Biochemist: The target is a 3-ketoacyl-ACP reductase from Pseudomonadota.

Target sequence: MSLDAALDQVEPDWDAVIETNLKGSFLMAHCVAPLLPRPGGRVINISSIGAQTGGSRPGGLAYAAAKAGLHGLTFALARELAPHGCTANVIAPGFIAGTGFTGGWSEERVTAIVAETPVGRPGTPDDVAAAVLWLASEAASFVTGTVIAVNGGWRMG

Starting binder: EAEIRREMQRIAEEFARTDDEEEHRRLVRRYLELFRQLTGSDPRALIIDSGDDDVVPSLLPAAEADDLVISANNPIGISHAFAIRAPYPRRRR

Computed backbone of the complex, before any changes:
Amino acid sequence: MSLDAALDQVEPDWDAVIETNLKGSFLMAHCVAPLLPRPGGRVINISSIGAQTGGSRPGGLAYAAAKAGLHGLTFALARELAPHGCTANVIAPGFIAGTGFTGGWSEERVTAIVAETPVGRPGTPDDVAAAVLWLASEAASFVTGTVIAVNGGWRMG
Amino acid sequence: EAEIRREMQRIAEEFARTDDEEEHRRLVRRYLELFRQLTGSDPRALIIDSGDDDVVPSLLPAAEADDLVISANNPIGISHAFAIRAPYPRRRR
Repeated sequence: MSLDAALDQVEPDWDAVIETNLKGSFLMAHCVAPLLPRPGGRVINISSIGAQTGGSRPGGLAYAAAKAGLHGLTFALARELAPHGCTANVIAPGFIAGTGFTGGWSEERVTAIVAETPVGRPGTPDDVAAAVLWLASEAASFVTGTVIAVNGGWRMG
Repeated sequence: EAEIRREMQRIAEEFARTDDEEEHRRLVRRYLELFRQLTGSDPRALIIDSGDDDVVPSLLPAAEADDLVISANNPIGISHAFAIRAPYPRRRR
């Protein structure tokens, strides 16, 4: 979205992004979280590094807002779920090389990612999956209401 | 197995088209029933992937931990489901 565009051109796109990425996440949590085990249930929201950096995605205002809103939603879920022995957390991935339809990053983009990422490579789906499995595990029962960065050090803090 | 996954996908698409709370709950319960048929376990964790990170496929083949995960972008689409351990802890050692 762009501030230079007429509102009637960008508002439908804004609404669609918010509905899909934020309201949709709320609806899934509302419908499914009560059916998870108590104790032991887990809610894990996949956000993005852009939630905290403002991102660089096309249409970035709506995506940044939605992804940041997921953090607040998760904090509230964590408080509501804690009395039942359940946790809710966010994973905020950085640059993850695609394994599905395309990972067709240009050589220039890969070079930039390597240079900007302290561990020297983009992430993989397995890097994110490891954090998911850990947060879902019994061992992570004291981890709730937090944002876990999985970005190879691209953003610290 | 392929038929169960296709039925689960159809339920997810219907979930996205419906905005009635009772129908949403019915669809989720049916989805979870099919998930149990497919994986042999109850889900323990809900994973909500509302972005374009496609991390889900690598977990299904490696679900030796009996973990079960449900992932969806709602209301427009449902992207992935993972298996996360049933509510009864599996003894590992």

Structural biologist: All structures and binding effects here are computed, not measured.

Biochemist: What does A45Y + L46Q + A72F do to the binder?

Structural biologist: Predicted affinity falls sharply, and no reliable pose emerges. In the starting binder's first strand, A45 rests against target R42, and L46 against M28 and V32. Glutamine may be too polar for that greasy patch, though the edits can't be separated.

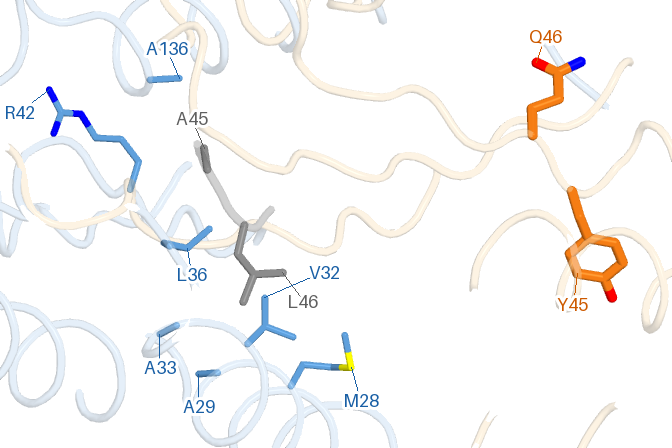
L46Q and A45Y overlaid on the starting pose near target M28, V32 and R42, with old side chains gray, new ones orange and target residues blue. Each close-up shows one of several predicted models, with close polar atoms joined by dashes; the text goes by what most predictions agree on, which may be fewer bonds.

Biochemist: And I47V + S58A + A72Y + P75D?

Structural biologist: Predicted affinity rises, making this the running best. V47 keeps its predecessor's contacts with target I44, I46 and V132. In the binder's third helix, A58 settles onto target P125 and L59 gains V132, so closer helix packing may help. Y72 and D75 make no lasting contact.

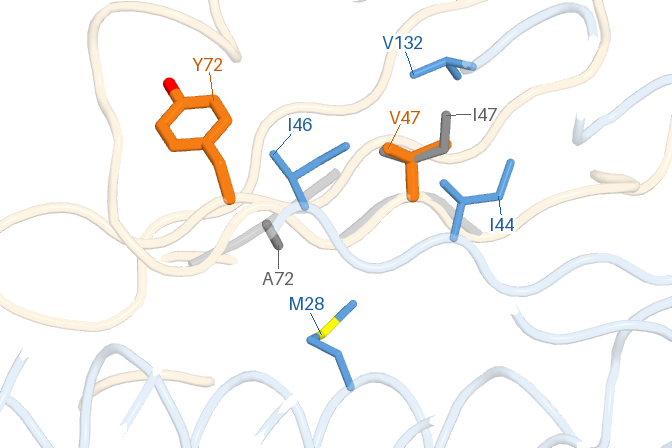
I47V and A72Y with target M28, I44, I46 and V132.

Biochemist: Building on that, S50E + D66E + F82Y?

Structural biologist: A steep fall in predicted affinity, with the pose uncertain. Only S50, in the loop after the binder's first strand, had a steady contact, a hydrogen bond to target K67. Glutamate may be too long there.

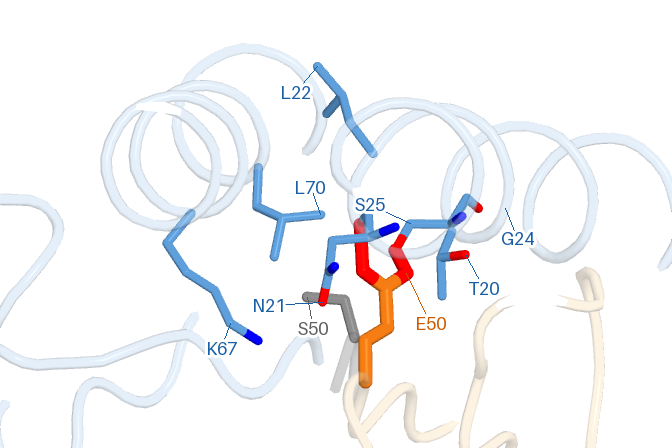
S50E near target N21, K67 and L70.

Biochemist: What about E21Q + R25Q + L46A + N74R?

Structural biologist: Predicted affinity decreases. A46 keeps its backbone hydrogen bonds to target R42 and I44 but no longer reaches M28, probably a costly loss of nonpolar contact. Binder Q21 takes over from R25 in bonding to target H30, and R74 gains a salt bridge to E19, without rescuing the design.

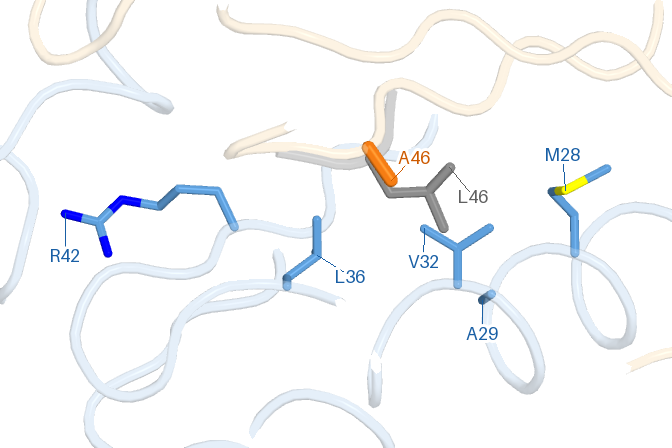
L46A near target M28, V32 and R42.

Biochemist: How does F15L + A45K + L46I + A58G fare?

Structural biologist: Predicted affinity drops heavily, and the binder can't be placed with confidence. Possibly L15 and I46 cover target M28 less well, K45 repels target R42, or glycine loosens the helix facing P125.

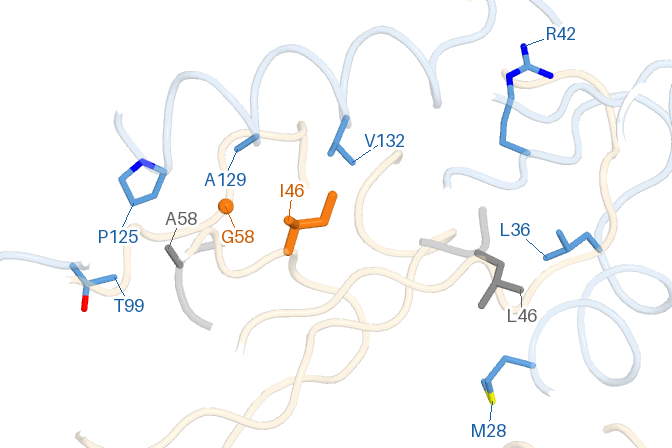
L46I and A58G overlaid on the earlier pose near target M28, R42 and P125.

Biochemist: And V28Y + I48L + S50Q?

Structural biologist: Predicted affinity decreases greatly. In the binder's second helix, bulky Y28 trades target C31 for L35, which binder L32 loses. On the strand, L48 gives up target A29. Q50 adds hydrogen bonds to target N21 and S25, but these apparently can't offset the disturbed packing.

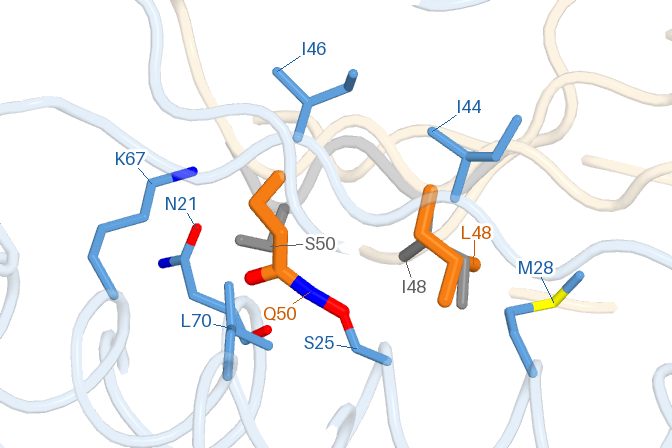
I48L and S50Q near target N21, S25, M28 and K67.

Biochemist: What comes of S50D + A58M + D66Y + R93I?

Structural biologist: A large decrease in predicted affinity. D50 forms a salt bridge with target K67, M58 stays on P125 and Y66 reaches L133. Yet the binder shifts and its V47 leaves target V132, so the new contacts may come at the expense of overall fit.

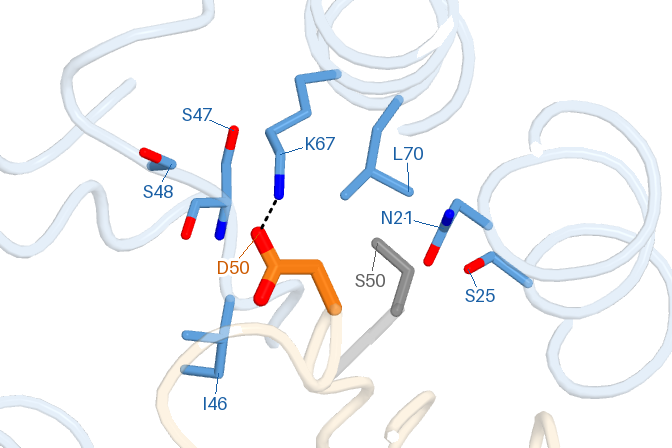
S50D near target N21, S25 and K67.

Biochemist: And V28I + L32N + R44Q + I48N?

Structural biologist: Predicted affinity falls a long way, leaving no dependable pose. Binder L32 lay against target L35, R44 against P37, and I48 against M28 and A29. Polar asparagines plausibly suit those nonpolar surfaces poorly.

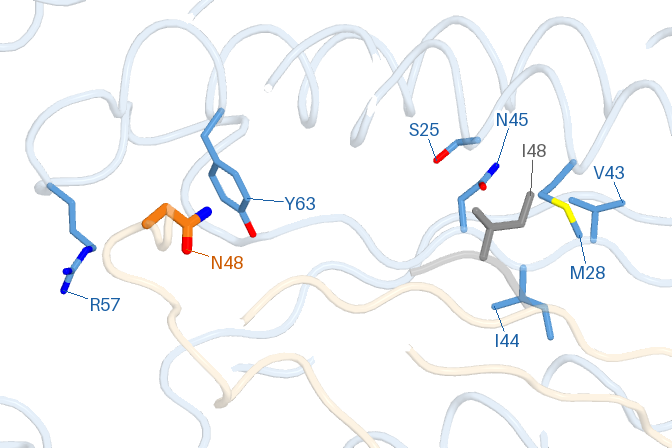
I48N overlaid on the earlier pose near target S25, M28 and N45.

Biochemist: What happens with I48L + D49L + H80F + R93T?

Structural biologist: Predicted affinity falls steeply. L48 loses target S25 and A29, while L49 still meets I46 and F80 gains G24 and M28. The binder moves, shedding contacts with target V32, V128 and V132. Both designs with L48 lose A29, suggesting that isoleucine's shape fits better.

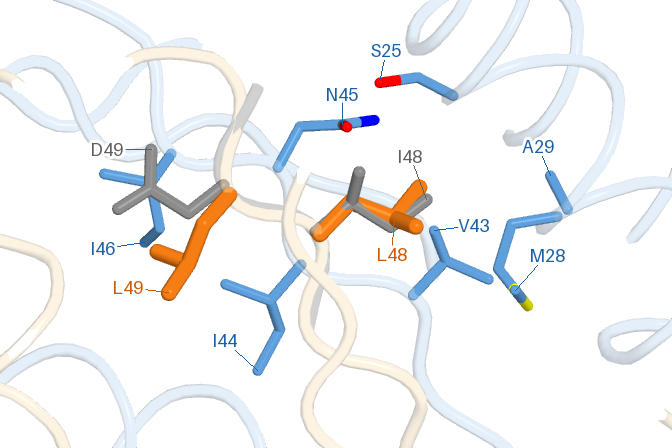
I48L and D49L near target S25, M28, A29 and I46.

Biochemist: How about A45S + L46A + A62Y + L68A?

Structural biologist: Predicted affinity is much lower, and the pose is in doubt. Shortening binder L46 presumably uncovers target M28 again. Binder positions 62 and 68 only grazed target L133 and its surroundings, so their part is unclear.

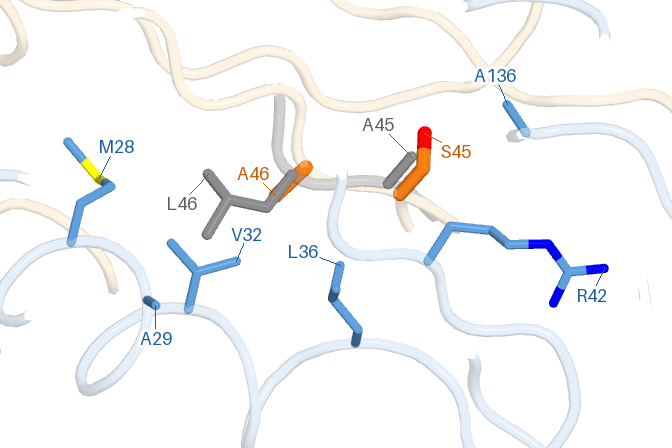
L46A and A45S near target M28, V32 and R42.

Biochemist: And A45K + D49G + S50A + N73D?

Structural biologist: Predicted affinity decreases sharply, with no trustworthy placement. Alanine can't make serine's hydrogen bond to target K67, and aspartate lacks the donor N73 probably offered to target T20's backbone. Glycine may also weaken the binder's strand beside target I46.

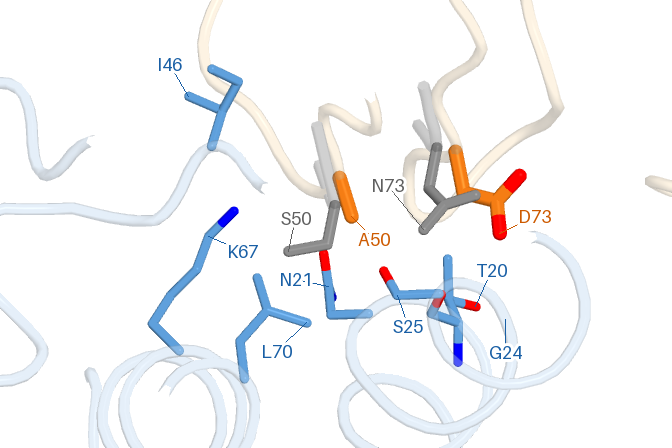
S50A and N73D near target T20, N21 and K67.

Biochemist: What does L32I + S50E + I78L give?

Structural biologist: Predicted affinity falls. I32 retains target L35, and E50 forms a salt bridge with K67 and touches L70, but L78 loses G24. As with D50, pairing charges with target K67 doesn't ensure a gain, though the lost packing could be responsible.

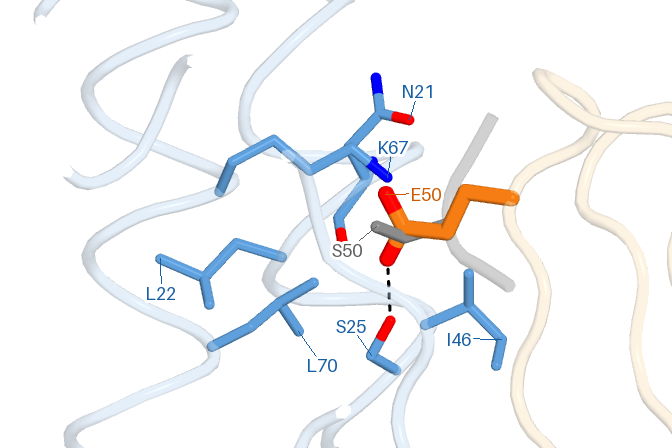
S50E beside target K67 and L70.

Biochemist: And V28I + A45I + A63F?

Structural biologist: Predicted affinity increases greatly, and this becomes the running best. I28 now lies against target L27, M28 and C31, I45 reaches A136 as well as R42, and F63, in a binder loop, covers V132 and L133. Binder E21 gains a salt bridge to target K23, although F15 and V47 lose some contacts. Broader nonpolar coverage is the likely reason, but no edit earns sole credit, and V28I also appeared in a design that fared badly.

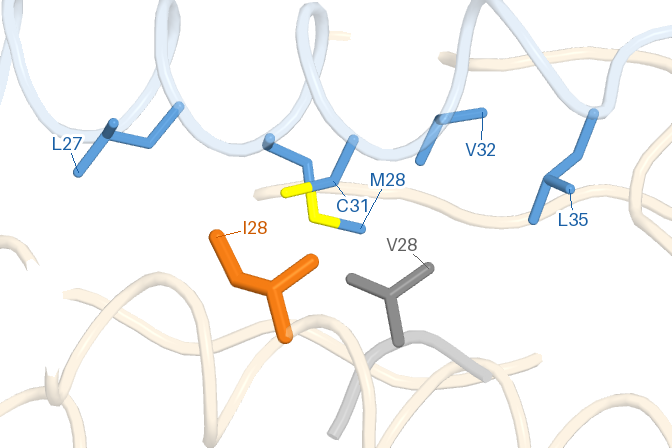
V28I near target L27, M28 and C31.

Biochemist: From there, E21K + D42P + L46V?

Structural biologist: Down goes predicted affinity, by a wide margin. K21 loses the salt bridge to target K23, a like charge now, and touches E19 instead. V46 keeps its backbone bonds and target V32 but loses M28, A29 and V43. Both losses probably outweigh P42's added contact with target P37.

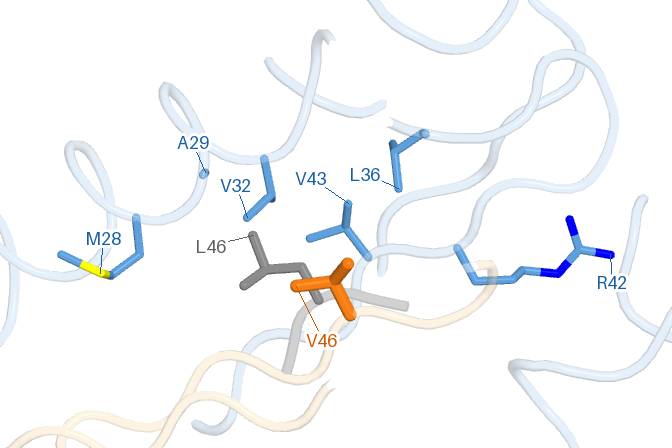
L46V near target M28, A29, V32 and V43.

Biochemist: And E21Y + P43M + R44F + A62V?

Structural biologist: Predicted affinity decreases markedly. M43 and F44 gather around target P37, and V62 meets D126 and A129. But position 44 loses its hydrogen bonds to the backbones of target R42 and A136, Y21 abandons K23 for H30, and the pose shifts. Added bulk seems a poor substitute for those polar anchors.

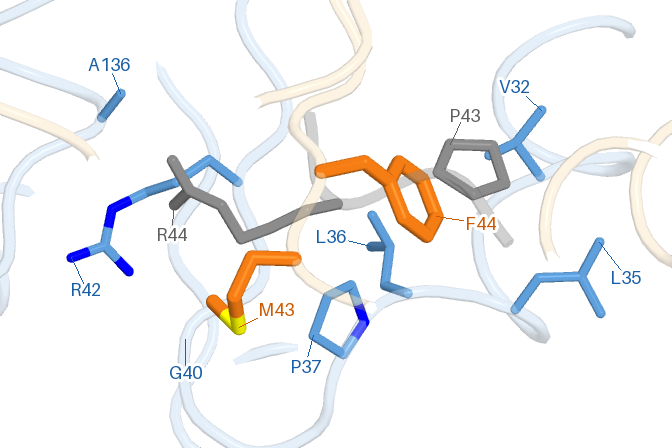
R44F and P43M near target L35, P37, R42 and A136.

Biochemist: Which design is best overall?

Structural biologist: The one carrying I47V + S58A + A72Y + P75D and V28I + A45I + A63F. Its interface is modelled with confidence, and its predicted affinity is far above the start's.

Final binder: EAEIRREMQRIAEEFARTDDEEEHRRLIRRYLELFRQLTGSDPRILVIDSGDDDVVPALLPAFEADDLVISYNNDIGISHAFAIRAPYPRRRR

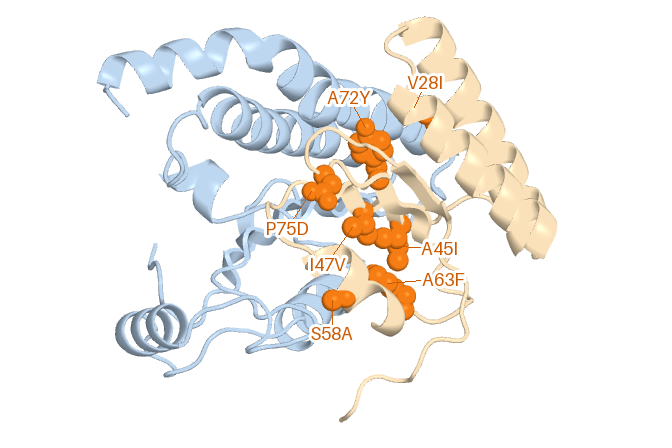
The final complex, with the target pale blue, the binder pale orange and side chains that differ from the start as orange spheres.

Biochemist: So what does this target want?

Structural biologist: The predictions favor a binder strand whose backbone pairs with target R42, I44 and I46, with nonpolar packing on both sides. On one side, binder L46, I28 and L32 cover the target helix from L27 to L35, joined by I70 and Y72. On the other, binder V55, A58, L59, F63 and I45 cover the helix from P125 to A136. Favored polar anchors are binder E21 at target K23, R25 at H30, R44 at the backbone of A136, and small S50 with acidic D52 at K67.

Keep leucine at binder position 46, isoleucine at 48 and serine at 50, since every design replacing one has lower predicted affinity. Avoid polar side chains on the greasy patches, lysine facing target K23 or R42, and bulk that displaces existing contacts. The edits always came in groups, so each preference remains an inference.